Scientist: The target is the flagellar protein FlgN from a Clostridiaceae bacterium: MPGDLLAEKLIKALQYEYRTYLEILKIAEKKTDALVKNDAVEVSKITEEEKVMAEQTVKLNQVREQILRSLAEAYDQDYKTLTIEKLKQIVEEPYKNQLGDLQKKMSDLLGKLKTRNGINQKLIENAIRYLDFNIQLLAGPEPAAPTYSKSGTEVSGSSKRSLLDVRY

The starting nanobody, numbered sequentially along its chain, is: QLQLVESGGGLVQAGGSLRLSCTASGFPINLGWFRQGPGKEREFVASIFVITDSTYYADSVKGRFTISRDNAKNTLYLQMNSLKSEDTAVYYCAASRLFSPTLRGKVDYWGKGTRVTVSS

Folding the sequences together gives this model.
Amino acid sequence: MPGDLLAEKLIKALQYEYRTYLEILKIAEKKTDALVKNDAVEVSKITEEEKVMAEQTVKLNQVREQILRSLAEAYDQDYKTLTIEKLKQIVEEPYKNQLGDLQKKMSDLLGKLKTRNGINQKLIENAIRYLDFNIQLLAGPEPAAPTYSKSGTEVSGSSKRSLLDVRY
Amino acid sequence: QLQLVESGGGLVQAGGSLRLSCTASGFPINLGWFRQGPGKEREFVASIFVITDSTYYADSVKGRFTISRDNAKNTLYLQMNSLKSEDTAVYYCAASRLFSPTLRGKVDYWGKGTRVTVSS
Repeated sequence: MPGDLLAEKLIKALQYEYRTYLEILKIAEKKTDALVKNDAVEVSKITEEEKVMAEQTVKLNQVREQILRSLAEAYDQDYKTLTIEKLKQIVEEPYKNQLGDLQKKMSDLLGKLKTRNGINQKLIENAIRYLDFNIQLLAGPEPAAPTYSKSGTEVSGSSKRSLLDVRY
Repeated sequence: QLQLVESGGGLVQAGGSLRLSCTASGFPINLGWFRQGPGKEREFVASIFVITDSTYYADSVKGRFTISRDNAKNTLYLQMNSLKSEDTAVYYCAASRLFSPTLRGKVDYWGKGTRVTVSS
């Protein structure tokens, strides 16, 4: 039966997924640098690179899922409940060790990517807040929401800045 | 960075055989061969998807050409049997790092080519 051949194909698919996520992490690190520098043109270019690599991961996931369906059939397993842990109990070496290694490496990498994406998201959110604040300053005060001074008394409309004129 | 280096081209008599090699660096997801005959556009010959080893052939070469890989050497082969004069061309190794079911839709990297001449 082609069980060993299917295990080899699964290992290849996981290796290509791992390499793709490594590229995505590198791109996300470049994105942090561009965000810190407020280089909007570079951020836009990097975002297009991210889109291309994300599409790559979707396609690789589809290939992996097709191989897993074939593995489930070959080993008389239920595809919907088949996990890497179960496969490690079924397949022989060297595939058992290779799956364990890839499982650990992939988990570590996805954790790093989640952290990096969180940092980038916060940098983007901060940039948006600063833009909104600057628009209000440049456009002039809206008719007032009264604001309270920072001393805990009323500040608005008026203007703490009003600030300039106003203590604000 | 992906680099492709072909070898194995030469002169061969019609009906003969020749084996082309391509050493690929990096991690291509599709590898294959294209060819360009005199006065013609570059055309697809064969490809292999590296994850499943699924192979695809142009109709003009099916049954005569076999594409294969050596995983350990990261080397792509094209075994060409029953060669015809119309197989005379410069043969190019081709690769894609971005997923496609076949190489025919997108090629990211080209080799420099190796010449195959089939004499009558």

Colleague: All structures and binding effects here come from computation rather than measurement.

Scientist: How would you tag the binder mutation Phe99→Val: better, worse or a tie?

Colleague: Better, by prediction, so it becomes the current lead. Phe99 rests against target Lys59 and makes a backbone hydrogen bond to target Gln56. Valine keeps both and adds packing on target Gln56 and Leu60, while binder Ile51 gains contact with target Val63. A compact side chain probably sits more snugly against this helix.

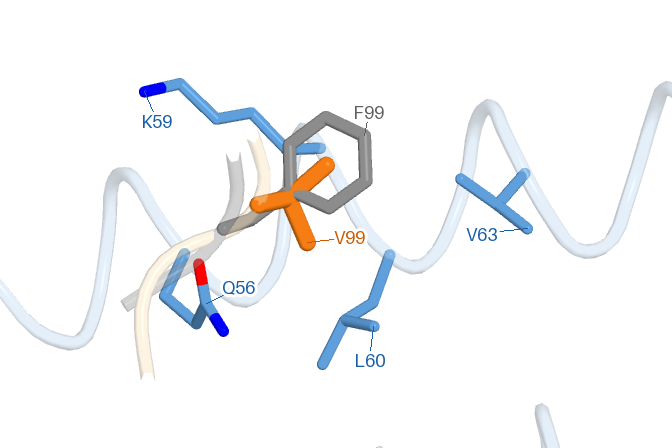
Phe99→Val, with the old side chain gray, the new one orange, and target Gln56, Lys59, Leu60 and Val63 blue. Dashes in these pictures mark polar contacts in a single prediction; the text follows the consensus of the predictions, so the two can differ.

Scientist: Does Thr52→Ile make a stronger or weaker binder than the current lead?

Colleague: A far weaker one, as predicted here. Thr52 makes a backbone hydrogen bond to target Lys9, but the isoleucine variant has no reliable placement. Isoleucine has the same backbone, so that bond alone doesn't explain the drop.

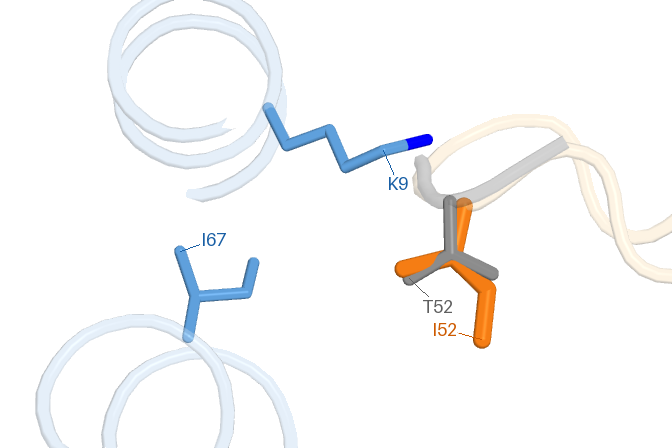
Thr52→Ile beside target Lys9 and Ile67.

Scientist: Is Val99→Gln better, worse or the same for binding?

Colleague: Far worse, in the prediction. Valine touches target Gln56, Lys59 and Leu60, whereas with glutamine no dependable complex emerges. A longer, polar side chain may be ill suited to that close packing.

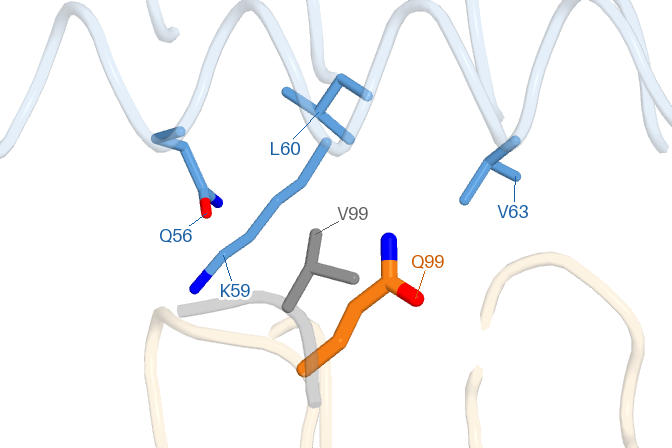
Val99→Gln laid onto the earlier design's pose, with target Gln56, Lys59, Leu60 and Val63.

Scientist: With Asp53→Leu, is binding tightened or loosened?

Colleague: Greatly loosened, as modelled. In the current lead, binder Asp53 forms a salt bridge with target Lys12. Leucine has no charge to pair with the lysine, which may be why this variant's position on the target is uncertain.

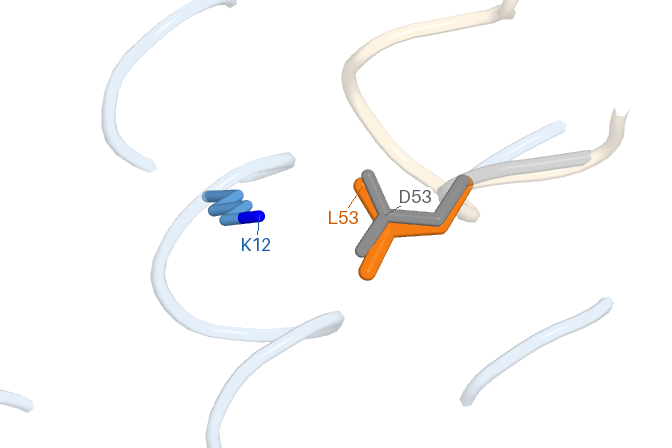
Asp53→Leu laid onto the earlier design's pose, with target Lys12.

Scientist: Would you rate Ile51→Trp positive, negative or null for affinity?

Colleague: Strongly negative for predicted affinity. Ile51 nestles among target Ala13, Tyr16 and Val63, and the tryptophan variant finds no convincing fit. Its double ring is probably too bulky for that space.

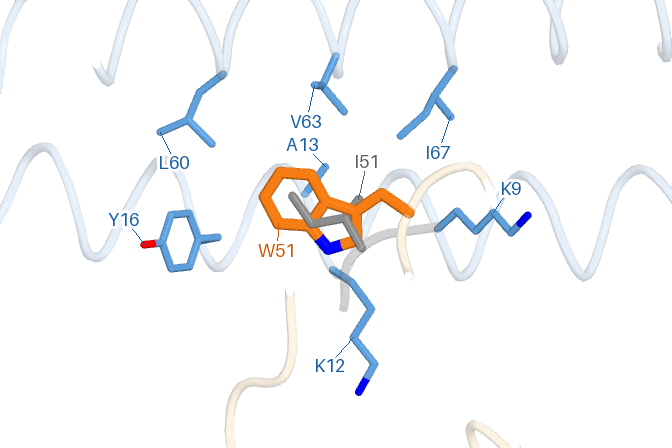
Ile51→Trp among target residues including Ala13, Tyr16 and Val63.

Scientist: What tag does Val99→Leu get: better, worse or tie?

Colleague: Worse, by a large computed margin. Valine's contacts with target Gln56, Lys59 and Leu60 give way to an unresolved binding arrangement. Both residues are hydrophobic, so shape seems to matter: leucine is longer and branches farther from the backbone.

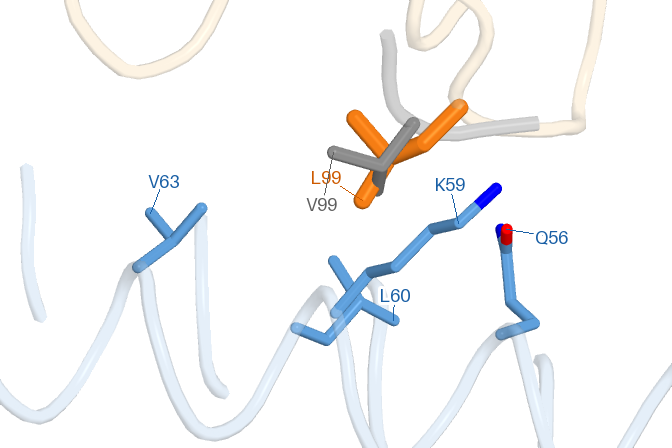
Val99→Leu beside target Gln56, Lys59, Leu60 and Val63.

Scientist: Which describes the Gly105→Asp variant, a stronger binder or a weaker one?

Colleague: A stronger one is predicted, and Asp105 joins Val99 in the current lead. Neither glycine nor aspartate touches the target consistently here, so the contacts leave the gain unexplained.

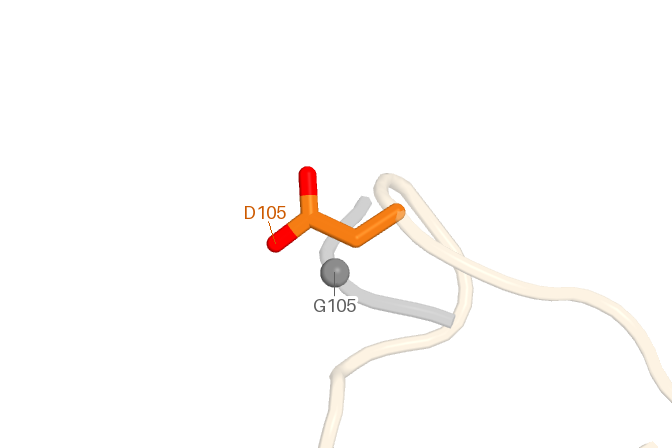
Gly105→Asp, with no target residue near enough to draw.

Scientist: Are Ile29→Val and Leu98→Trp together better, worse or the same?

Colleague: Better, as computed, and both are carried forward. Binder position 29 lies against target Tyr16 either way. Trp98 keeps leucine's contacts with target Val52 and Gln56 and also reaches target Met53. The broad ring may bury more nonpolar surface, though this trial alone cannot divide the credit.

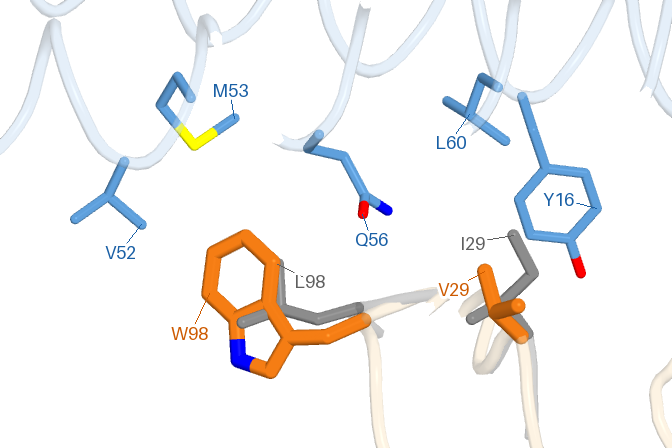
Ile29→Val and Leu98→Trp with target Tyr16, Val52, Met53, Gln56 and Leu60.

Scientist: Does Ile51→Leu tighten binding or loosen it?

Colleague: It is expected to loosen it. Ile51 now touches target Lys12, Ala13 and Tyr16, and leucine trades Ala13 for target Val63. Binder Val50 loses its backbone hydrogen bond to target Lys12, although binder Ser100 gains a hydrogen bond to target Lys59. Moving the branch point seems to disturb the loop's fit.

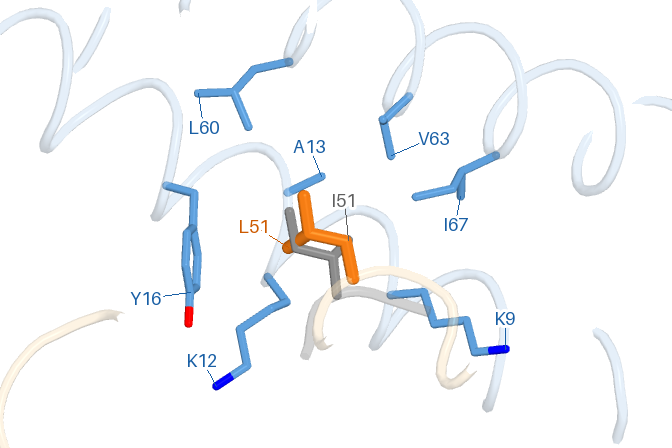
Ile51→Leu among target residues including Lys12, Ala13, Tyr16 and Val63.

Scientist: How does Thr52→Tyr rate: positive, negative or null?

Colleague: Negative, according to the prediction. Tyrosine lies against target Val63 and Ile67 and hydrogen bonds to target Gln66, but the backbone bond to target Lys9 is gone. The new contacts apparently don't make up for the arrangement that threonine supports.

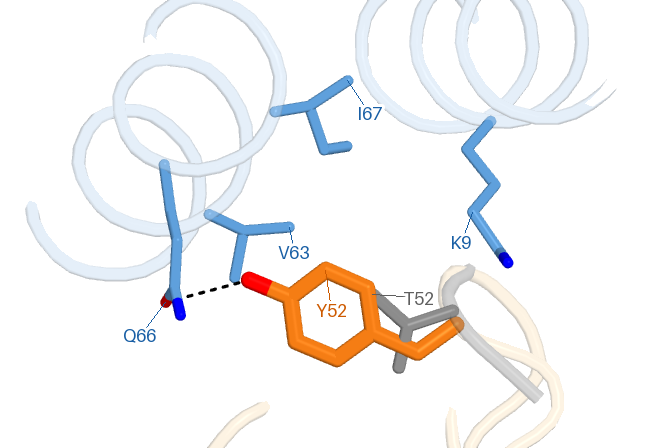
Thr52→Tyr with target Lys9, Val63, Gln66 and Ile67.

Scientist: Better, worse or a tie for Phe27→Val?

Colleague: Worse, as modelled. Phe27 spans target Tyr16 and Arg19, while valine reaches only Arg19. Binder Ser100 picks up contact with target Lys59, but losing the packing between aromatic side chains probably costs more.

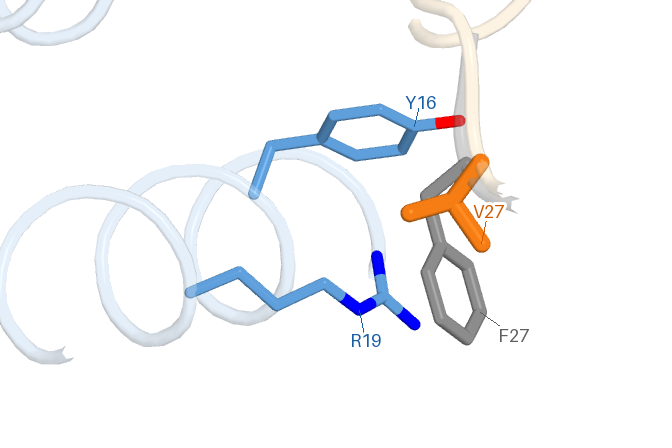
Phe27→Val beside target Tyr16 and Arg19.

Scientist: Is the binder stronger or weaker with Phe49→Gly?

Colleague: Much weaker, by prediction. Phe49 leans on target Val63, and glycine makes no lasting contact with the target. Removing the ring takes away hydrophobic packing and may also make the adjoining binder loop more flexible.

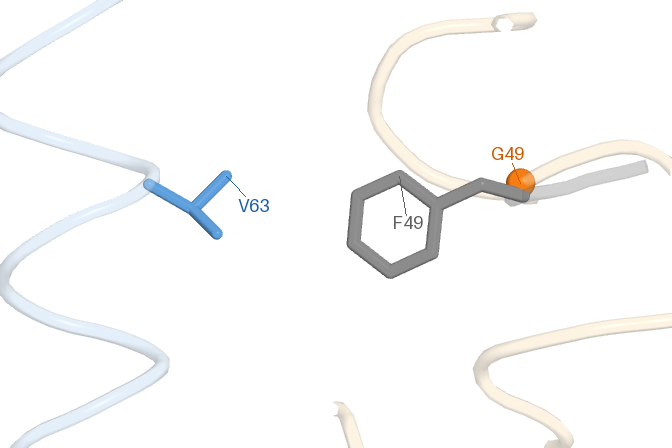
Phe49→Gly beside target Val63.

Scientist: Is Phe27→Tyr with Arg97→His better than the current lead, worse or the same?

Colleague: It is computed to be worse. Tyr27 still touches target Tyr16 and Arg19. His97 keeps the backbone hydrogen bond to target Gln56 but lacks the salt bridge that Arg97 makes with target Glu23. Binder Ser100 adds packing and a hydrogen bond with target Lys59. The lost charge pair is a plausible cause, but neither mutation is tested alone.

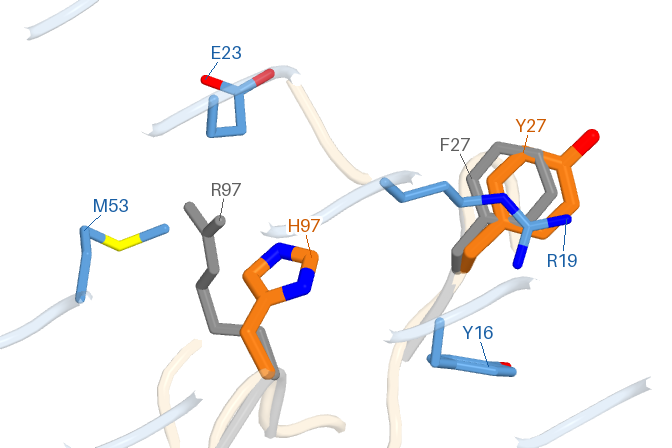
Phe27→Tyr and Arg97→His with target Tyr16, Arg19, Glu23 and Met53.

Scientist: With Trp98→Leu, is binding tighter or looser?

Colleague: Looser, in the prediction. Leucine retains target Val52 and Gln56 but no longer reaches target Met53. Because binder Val29 stays in place, this reversal isolates tryptophan's contribution, which likely comes from its wider reach.

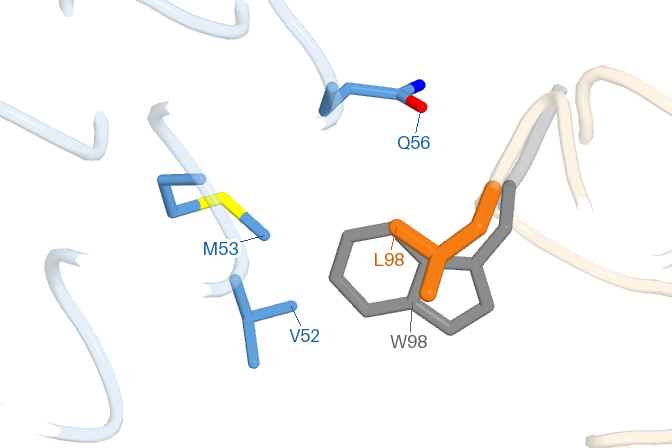
Trp98→Leu beside target Val52, Met53 and Gln56.

Scientist: Is Phe27→Leu with Arg97→Ser positive, negative or null for affinity?

Colleague: Sharply negative, as computed. Leu27 still touches target Tyr16 but swaps packing on target Arg19 for a backbone hydrogen bond. Ser97 also makes a backbone bond to that arginine, giving up the links to target Glu23 and Gln56. Binder Ser100 gains a backbone bond to target Gln56 and contact with target Lys59, while binder Trp98 loses target Val52. The loops appear to rearrange, and neither mutation can be blamed alone.

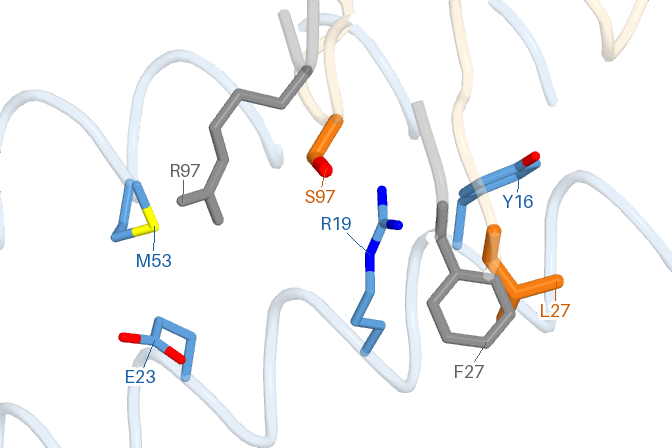
Phe27→Leu and Arg97→Ser with target Tyr16, Arg19, Glu23 and Met53.

Scientist: How would you tag Val99→Leu on the current lead: better, worse or tie?

Colleague: Far worse again, by prediction. Val99 touches target Lys59 and Leu60 and keeps its backbone bond to target Gln56, whereas the leucine variant cannot be placed with confidence. The same result in two backgrounds suggests that room here is limited.

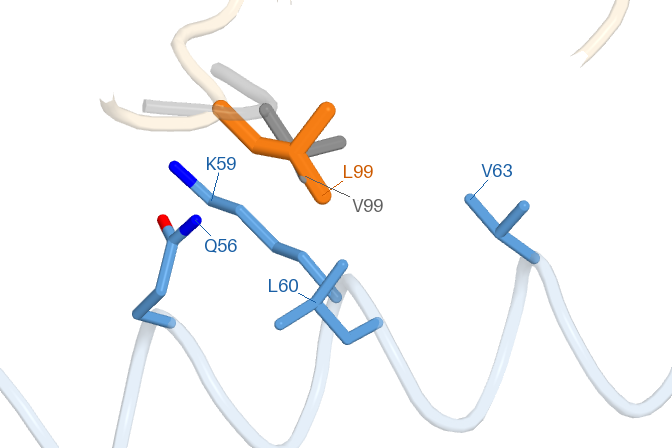
Val99→Leu with target Gln56, Lys59, Leu60 and Val63.

Scientist: Which design ranks highest overall?

Colleague: The one carrying Ile29→Val, Leu98→Trp, Phe99→Val and Gly105→Asp. It is predicted to bind far better than the start, with a confidently modelled interface.

Its sequence is: QLQLVESGGGLVQAGGSLRLSCTASGFPVNLGWFRQGPGKEREFVASIFVITDSTYYADSVKGRFTISRDNAKNTLYLQMNSLKSEDTAVYYCAASRWVSPTLRDKVDYWGKGTRVTVSS

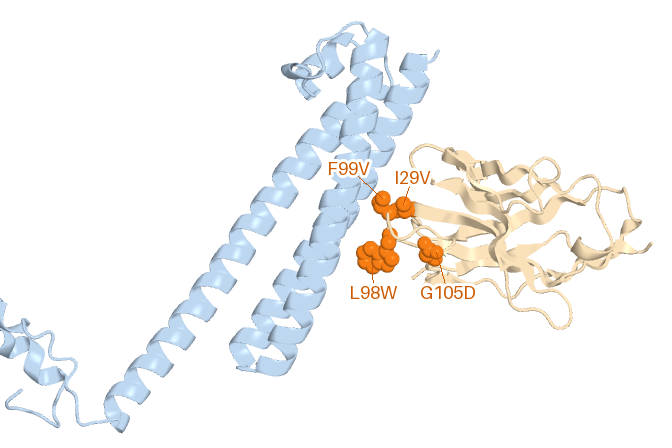
The whole final complex, with the target pale blue, the binder pale orange, and side chains that differ from the start as orange spheres.

Scientist: So what does this target want from a binder?

Colleague: The predictions favor closely fitted hydrophobic side chains on two helical stretches. Around target Tyr16, that means an aromatic ring at binder position 27 and isoleucine at 51, alongside binder Val29 and Val50. Backbone hydrogen bonds link binder Pro28, Val50 and Thr52 to target Tyr16, Lys12 and Lys9, respectively. Along target Val52 to Val63, the preferred binder residues are a broad tryptophan at 98, a compact valine at 99 and phenylalanine at 49.

They also favor keeping binder Arg97 opposite target Glu23, and binder Asp53, although its salt bridge to target Lys12 is not evident in the final complex. Binder Asp105 is preferred without any steady contact. They argue against side chains larger than valine at 99, tryptophan or leucine at 51, isoleucine or tyrosine at 52, and removing the rings at 27, 49 or 98. Even swaps between similar hydrophobic residues can lower predicted affinity, so shape deserves as much attention as chemistry.